Mutations in a minibinder against a Sphingomonadales antitoxin-domain protein

A phenylalanine is the only aromatic residue at this site, a largely helical surface where aliphatic side chains mix with arginines and other polar groups. The target was the antitoxin Xre/MbcA/ParS-like toxin-binding domain-containing protein from Sphingomonadales, and the binder was a 94-residue helical miniprotein. All structures and effects came from computation, not experiment.

Target sequence: MSDPVETPTPKRGPVRFRRADAPRLQPDDARRQGEITRIAFQRLGREGAIAFLNSDNAELGTRPLDLATSSAQGFASVEAALGRLPVPAATEA

Starting binder: SDTIRKILSYIRELKYVLDQGDPEAFKEAAKEILEKLEKLELKIQNPALQEFYFRLLLFADRVKNESEEEVKESKERFREYIDEYWRPMLEMLQ

The binder's third helix made most of the initial contacts. Its Phe54 and Leu58 lay against that phenylalanine, target Phe41, while its Asp61 and Arg62 hydrogen-bonded to target Asn54. Every mutation was in the binder, and each mutant was compared with the parent sequence, meaning the best design up to that point.

1. The mutant carrying F54M, D61N and R62V was predicted to fall far short of the parent sequence. It could not be placed reliably on the target. The mutations removed the ring beside target Phe41, neutralized an aspartate bonded to target Asn54, and took away the arginine that reached target Asn54 and Asp66. Any of these could have mattered.

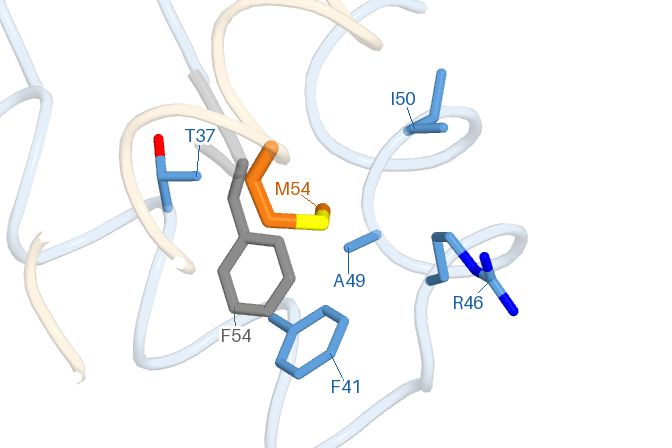
F54M near target Phe41 and Ile50, with the old side chain in gray, the new one in orange and target residues in blue. In every panel, a dashed line is a polar contact in that particular model; only those that persist from model to model count as bonds in the text.

2. Following F54V, L58N and Y85K, the target was expected to be bound far more weakly. No dependable complex emerged. Binder Leu58 had rested against target Phe41, Ile50 and Leu53, a greasy patch that polar asparagine would suit poorly. Valine also offered less surface than Phe54, and lysine replaced a tyrosine that had touched target Ala30.

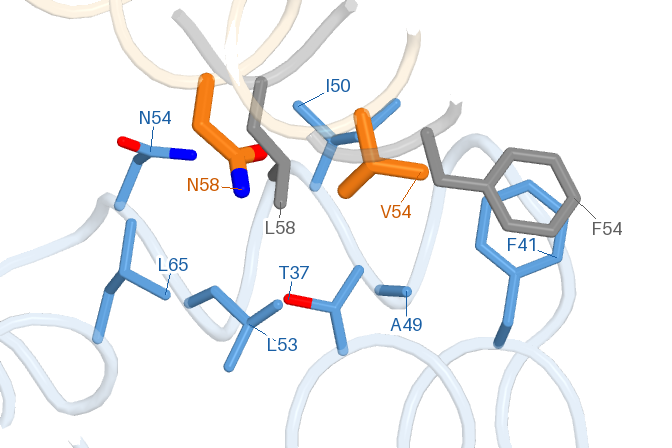
L58N and F54V near target Phe41, Ile50 and Leu53.

3. When E38I and M89V were introduced, the computed verdict was an improvement. Neither position had engaged the target consistently, and Val89 still did not. Binder Ile38 and Leu40 now formed backbone hydrogen bonds to target Arg46, and binder Leu57 gained contact with target Ile50. Since the new bonds used backbone atoms, the benefit may have come from better seating of the second helix. Both mutations were carried forward.

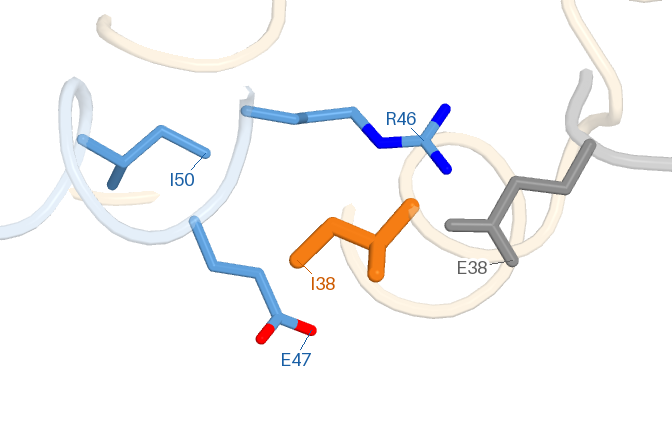
E38I near target Arg46, Glu47 and Ile50, with the old binder overlaid on the new pose.

4. With L58I and R62L, predicted affinity dropped sharply. Binder Ile58 touched target Phe41 but gave up target Ile50 and Leu65, perhaps because a beta-branched side chain fitted differently. Leu62 leaned on target Arg63 but could not replace the arginine's bonds to target Asn54 and Asp66. The binder shifted, and its residues 38, 40 and 53 lost hydrogen bonds to target Arg46. New contacts from binder Glu41 and Tyr85 evidently did not compensate.

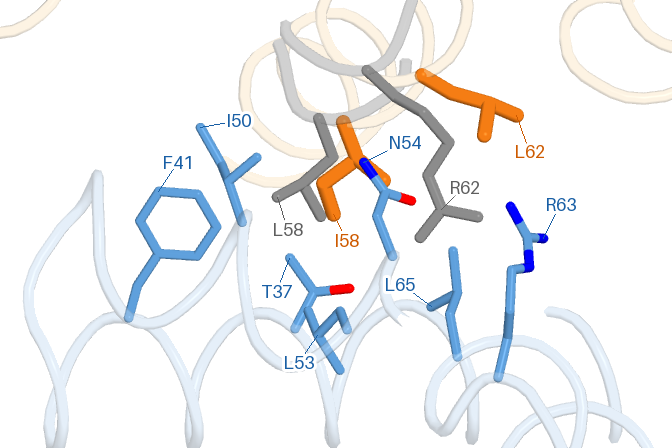
L58I and R62L near target Ile50, Asn54, Arg63 and Leu65, with the old binder overlaid on the new pose.

5. The Y53L and K72Y pair ranked far below the parent sequence in predicted binding. Binder Tyr53 had lain against target Arg46 and hydrogen-bonded to it, whereas leucine, lacking ring and hydroxyl, did neither. The backbone bonds to that arginine also vanished, although binder Glu41 gained a salt bridge to it. Position 72 stayed clear of the target, making the lost tyrosine the likelier cause.

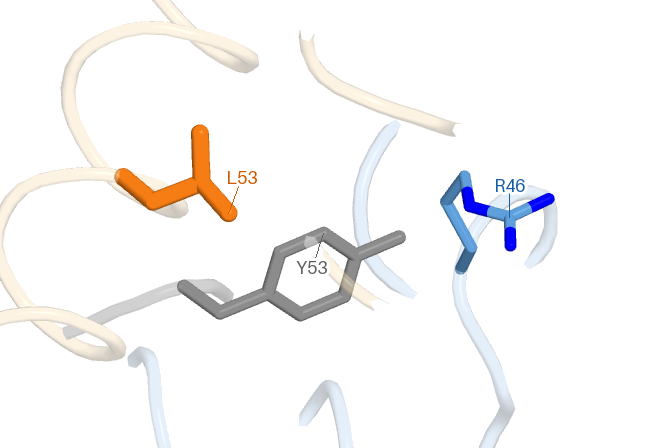
Y53L beside target Arg46.

6. After Y10W, E76A and E84H, modelled binding was weaker. Binder Glu84 had touched target Pro23, while His84 found no lasting partner, and positions 10 and 76 remained outside the interface. Binder Leu40 lost its bond to target Arg46, and Leu57 lost target Ile50. The contacts did not reveal which mutation caused these distant changes.

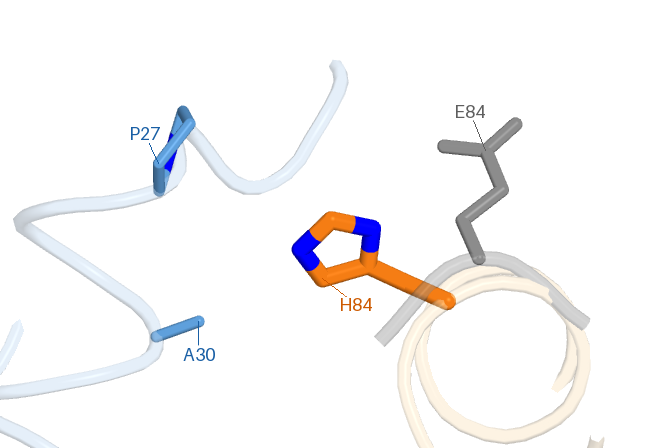
E84H near target Pro27 and Ala30, with the old binder overlaid on the new pose.

7. Introducing D61L and K72I brought a severe predicted impairment. The binding mode became uncertain. Binder Asp61 had touched target Ile50 while hydrogen-bonding to target Asn54, and a leucine side chain could supply only the nonpolar half of that role. Lys72 had made no regular contact, so suspicion fell mainly on position 61.

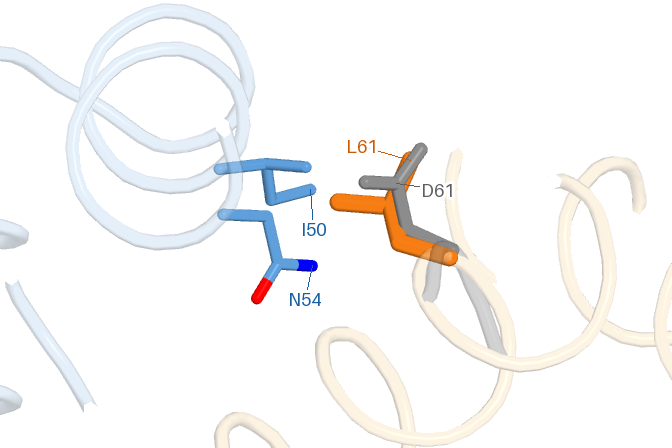
D61L near target Ile50 and Asn54, with the mutant overlaid on the earlier pose.

8. With L34F and F54W, computed affinity increased. Binder Phe34 reached target Ile50, which leucine had not. Trp54 kept the phenylalanine's contacts with target Thr37 and Phe41 and added target Arg38. Both larger side chains plausibly covered more surface, outweighing the loss of the bond from binder Leu40 to target Arg46, though their shares could not be separated. Both joined the parent sequence.

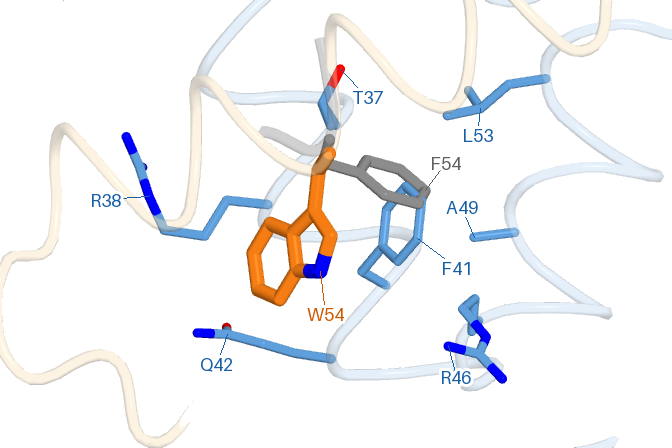
F54W near target Thr37, Arg38 and Phe41.

9. The E80D and E91V mutant roughly matched the parent sequence in predicted binding. Binder Glu80 had only grazed target Pro23 and Arg24, whereas Asp80 formed a salt bridge with that arginine. Binder Glu66 also paired with target Arg63, and position 91 stayed uninvolved. Water competes for peripheral charges, which might explain why the new pairs brought no clear gain. Neither mutation was kept.

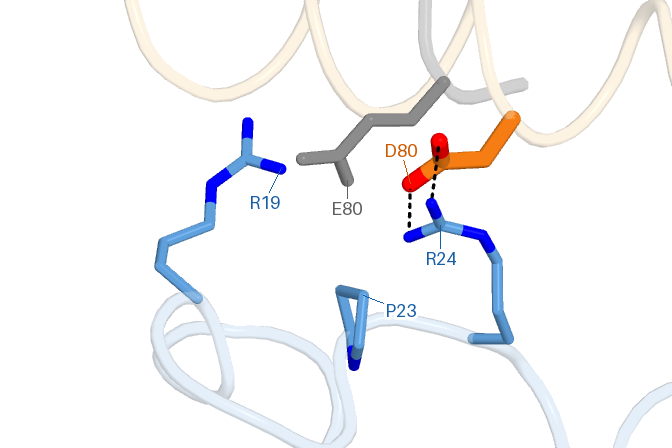
E80D near target Arg19, Pro23 and Arg24.

10. Following M92L and Q94R, the target was expected to be bound about as well as before. Both positions lay at the binder's C-terminal end and made no persistent target contact with either side chain. The parent sequence was retained.

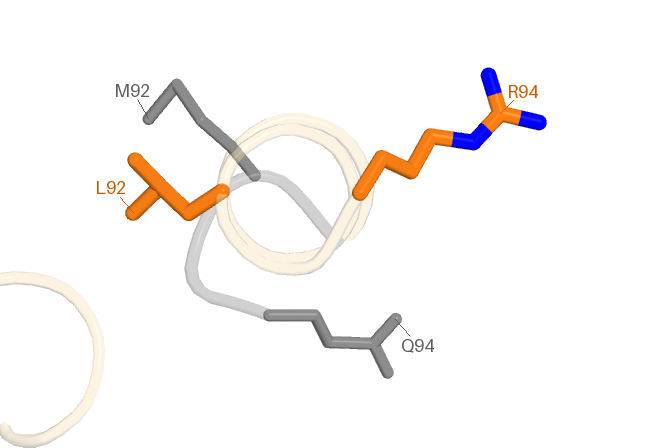
M92L and Q94R, with the old binder overlaid on the new pose and no target residue close enough to draw.

11. For L57H, L58E and M92Y, the computed verdict was a large impairment. No convincing complex was found. Binder Leu57 had touched target Phe41, Arg46 and Ile50, and Leu58 had nestled among target Thr37, Phe41, Ile50, Leu53 and Leu65. Burying histidine and a charged glutamate there would probably be costly. Met92 had been outside the interface.

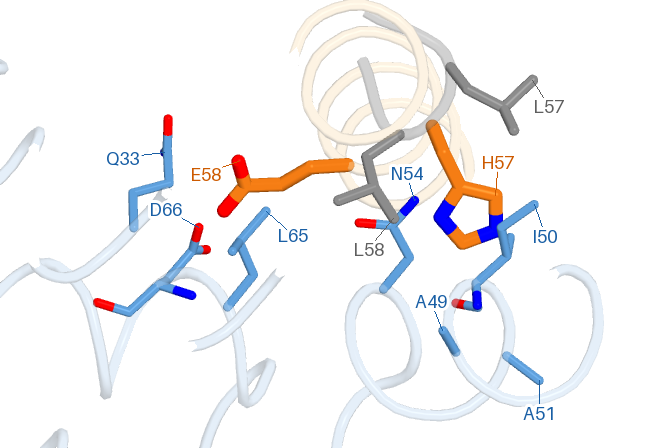
L58E and L57H near target Ile50, Asn54 and Leu65, with the mutant overlaid on the earlier pose.

12. With E73R, E84H and E91A, predicted affinity rose. Binder His84 settled against target Leu25 and Ala30, where the parent's glutamate had been idle, while positions 73 and 91 stayed out of contact. Binder Glu41 and Glu66 gained salt bridges to target Arg46 and Arg63, respectively, and binder Arg62 came to lie along Arg63. Binder Tyr85 lost target Leu25, and Ile38 lost its backbone bond. E84H had also appeared in the weaker sixth mutant, so any benefit from it seemed to depend on context. All three mutations were carried forward.

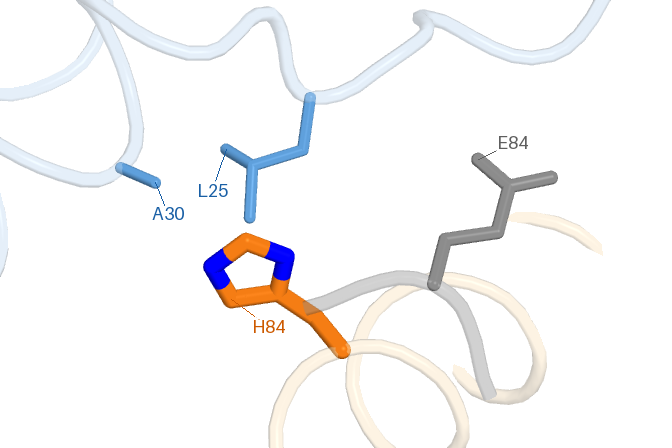
E84H near target Leu25 and Ala30, with the old binder overlaid on the new pose.

13. The D2Y and L57I pair was predicted to underperform the parent sequence. Binder Ile57 kept target Phe41 and Ile50 but no longer reached target Arg46, and position 2 was never in steady contact. Side-chain shape therefore seemed to matter at position 57, beyond hydrophobicity alone.

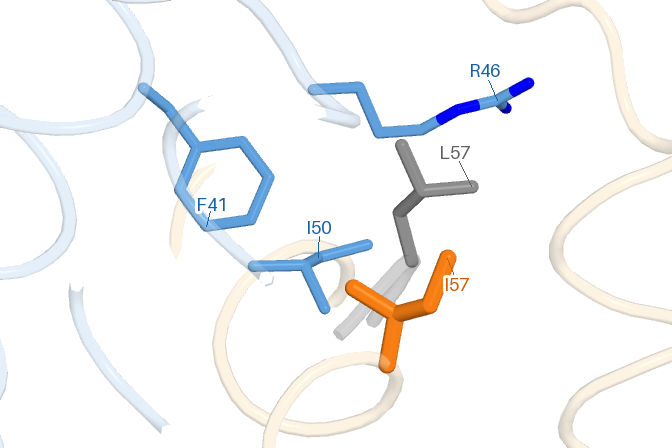
L57I near target Phe41, Arg46 and Ile50.

14. After L58M, D61N and E80M, modelled binding was far weaker. The mutant had no well-defined placement. Flexible methionine might have filled the site of binder Leu58 less snugly, and asparagine removed the charge from Asp61, the partner of target Asn54. Binder Glu80 had merely brushed the target's Pro23 to Leu25 loop, making it a less likely cause.

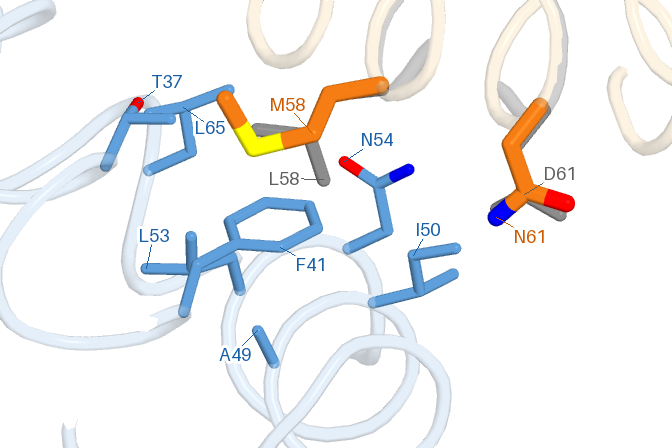
L58M and D61N near target Phe41, Ile50, Leu53 and Asn54, with the mutant overlaid on the earlier pose.

15. When E41W, E76G and H84M were introduced, predicted binding suffered greatly. The complex could not be modelled with confidence. Tryptophan could not keep the salt bridge from binder Glu41 to target Arg46, and methionine replaced the ring resting on target Leu25 and Ala30. Glycine at noncontacting position 76 might also have loosened the fourth helix.

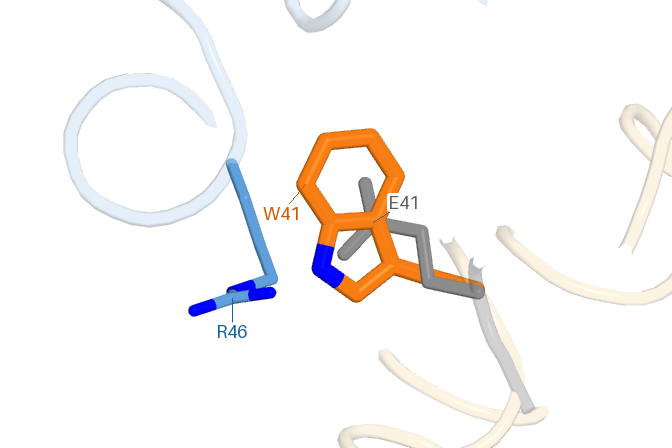
E41W beside target Arg46, with the mutant overlaid on the earlier pose.

16. With E41Y, E51S and L58M, expected affinity fell steeply. No reliable docking arrangement appeared. The binder again lost the charge facing target Arg46 and the leucine in the hydrophobic patch, while serine shortened a side chain that had touched target Gly34. The individual costs remained unresolved.

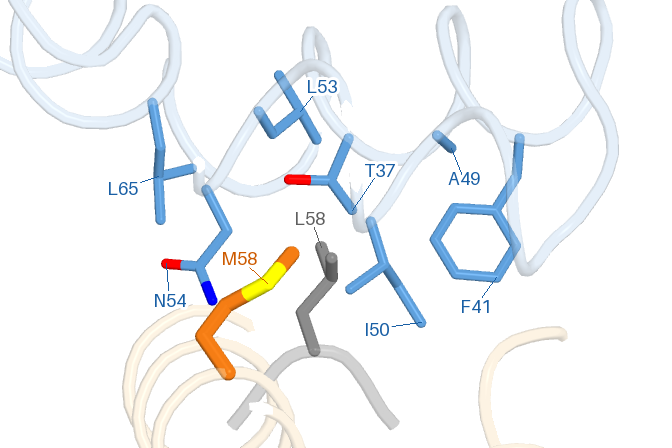
L58M near target Phe41, Ile50, Leu53 and Leu65.

17. The mutant combining L57I, L58S and Y81D stood far below the parent sequence in predicted binding. Its position on the target was unresolved. L57I had appeared in a milder loss, which pointed to the other mutations. Small, polar Ser58 would leave the hydrophobic patch poorly covered, while binder Tyr81 had only skimmed target Gln33 but might have supported the fold.

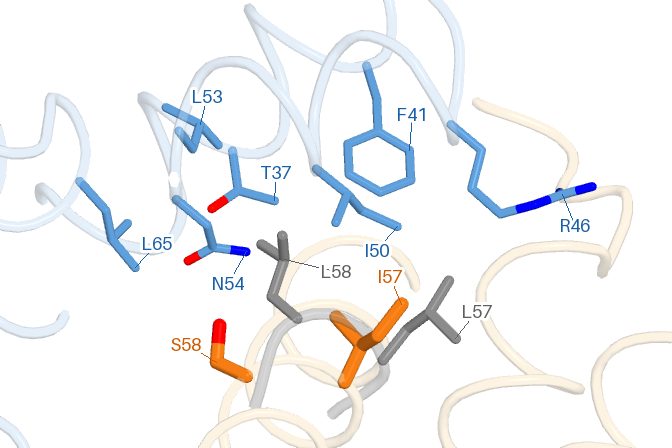
L58S and L57I near target Phe41, Ile50, Leu53 and Leu65.

18. Following F34A and R55K, the target was expected to be bound less well. Binder Ala34 no longer reached target Ile50. Binder Arg55 had hydrogen-bonded to target Gln33 and touched target Thr37, whereas lysine merely rested against Gln33. Keeping the positive charge did not preserve the guanidinium group's bond, though either mutation could have caused the decline.

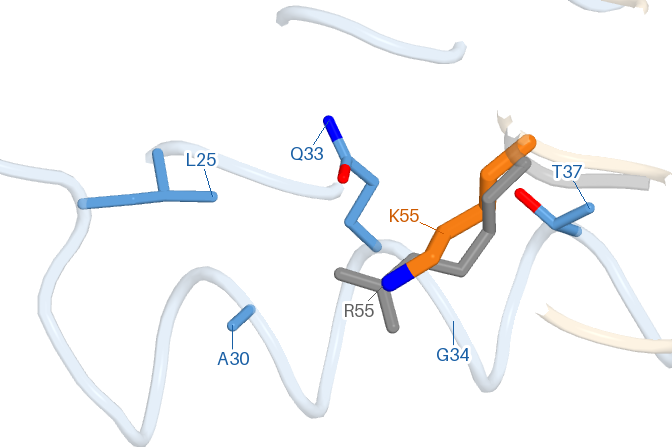
R55K near target Gln33, Gly34 and Thr37.

The best design was the twelfth mutant, which differed from the start by L34F, E38I, F54W, E73R, E84H, M89V and E91A. It was predicted to bind far better than the starting binder, and its interface was modelled with confidence.

Final binder: SDTIRKILSYIRELKYVLDQGDPEAFKEAAKEIFEKLIKLELKIQNPALQEFYWRLLLFADRVKNESEEEVKRSKERFREYIDHYWRPVLAMLQ

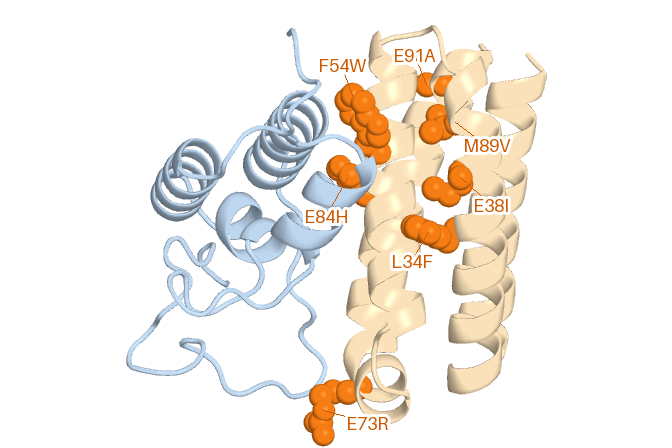
The whole final complex, with the target in pale blue, the binder in pale orange and side chains that differ from the start as orange spheres.

The predictions favored a hydrophobic center on the binder's third helix: Leu58 among target Thr37, Phe41, Ile50, Leu53 and Leu65, Leu57 spanning target Phe41, Arg46 and Ile50, and a large aromatic, Trp54, against target Arg38 and Phe41. Binder Phe34 added cover for target Ile50. Around this center, they favored binder Arg55 for target Gln33, Asp61 for target Asn54, Arg62 for target Asp66, and Glu41 and Glu66 for target Arg46 and Arg63, respectively. Binder Ile38 and Tyr53 were also preferred near target Arg46, and His84 suited target Leu25 and Ala30 in the final context.

The predictions argued most strongly against replacing binder Leu58, even with isoleucine or methionine, or Asp61, even with asparagine. They also disfavored polar residues in the center, smaller side chains at binder positions 34 and 54, and removing the partners of target Arg46. Every mutant changed several residues, so these preferences remained inferences.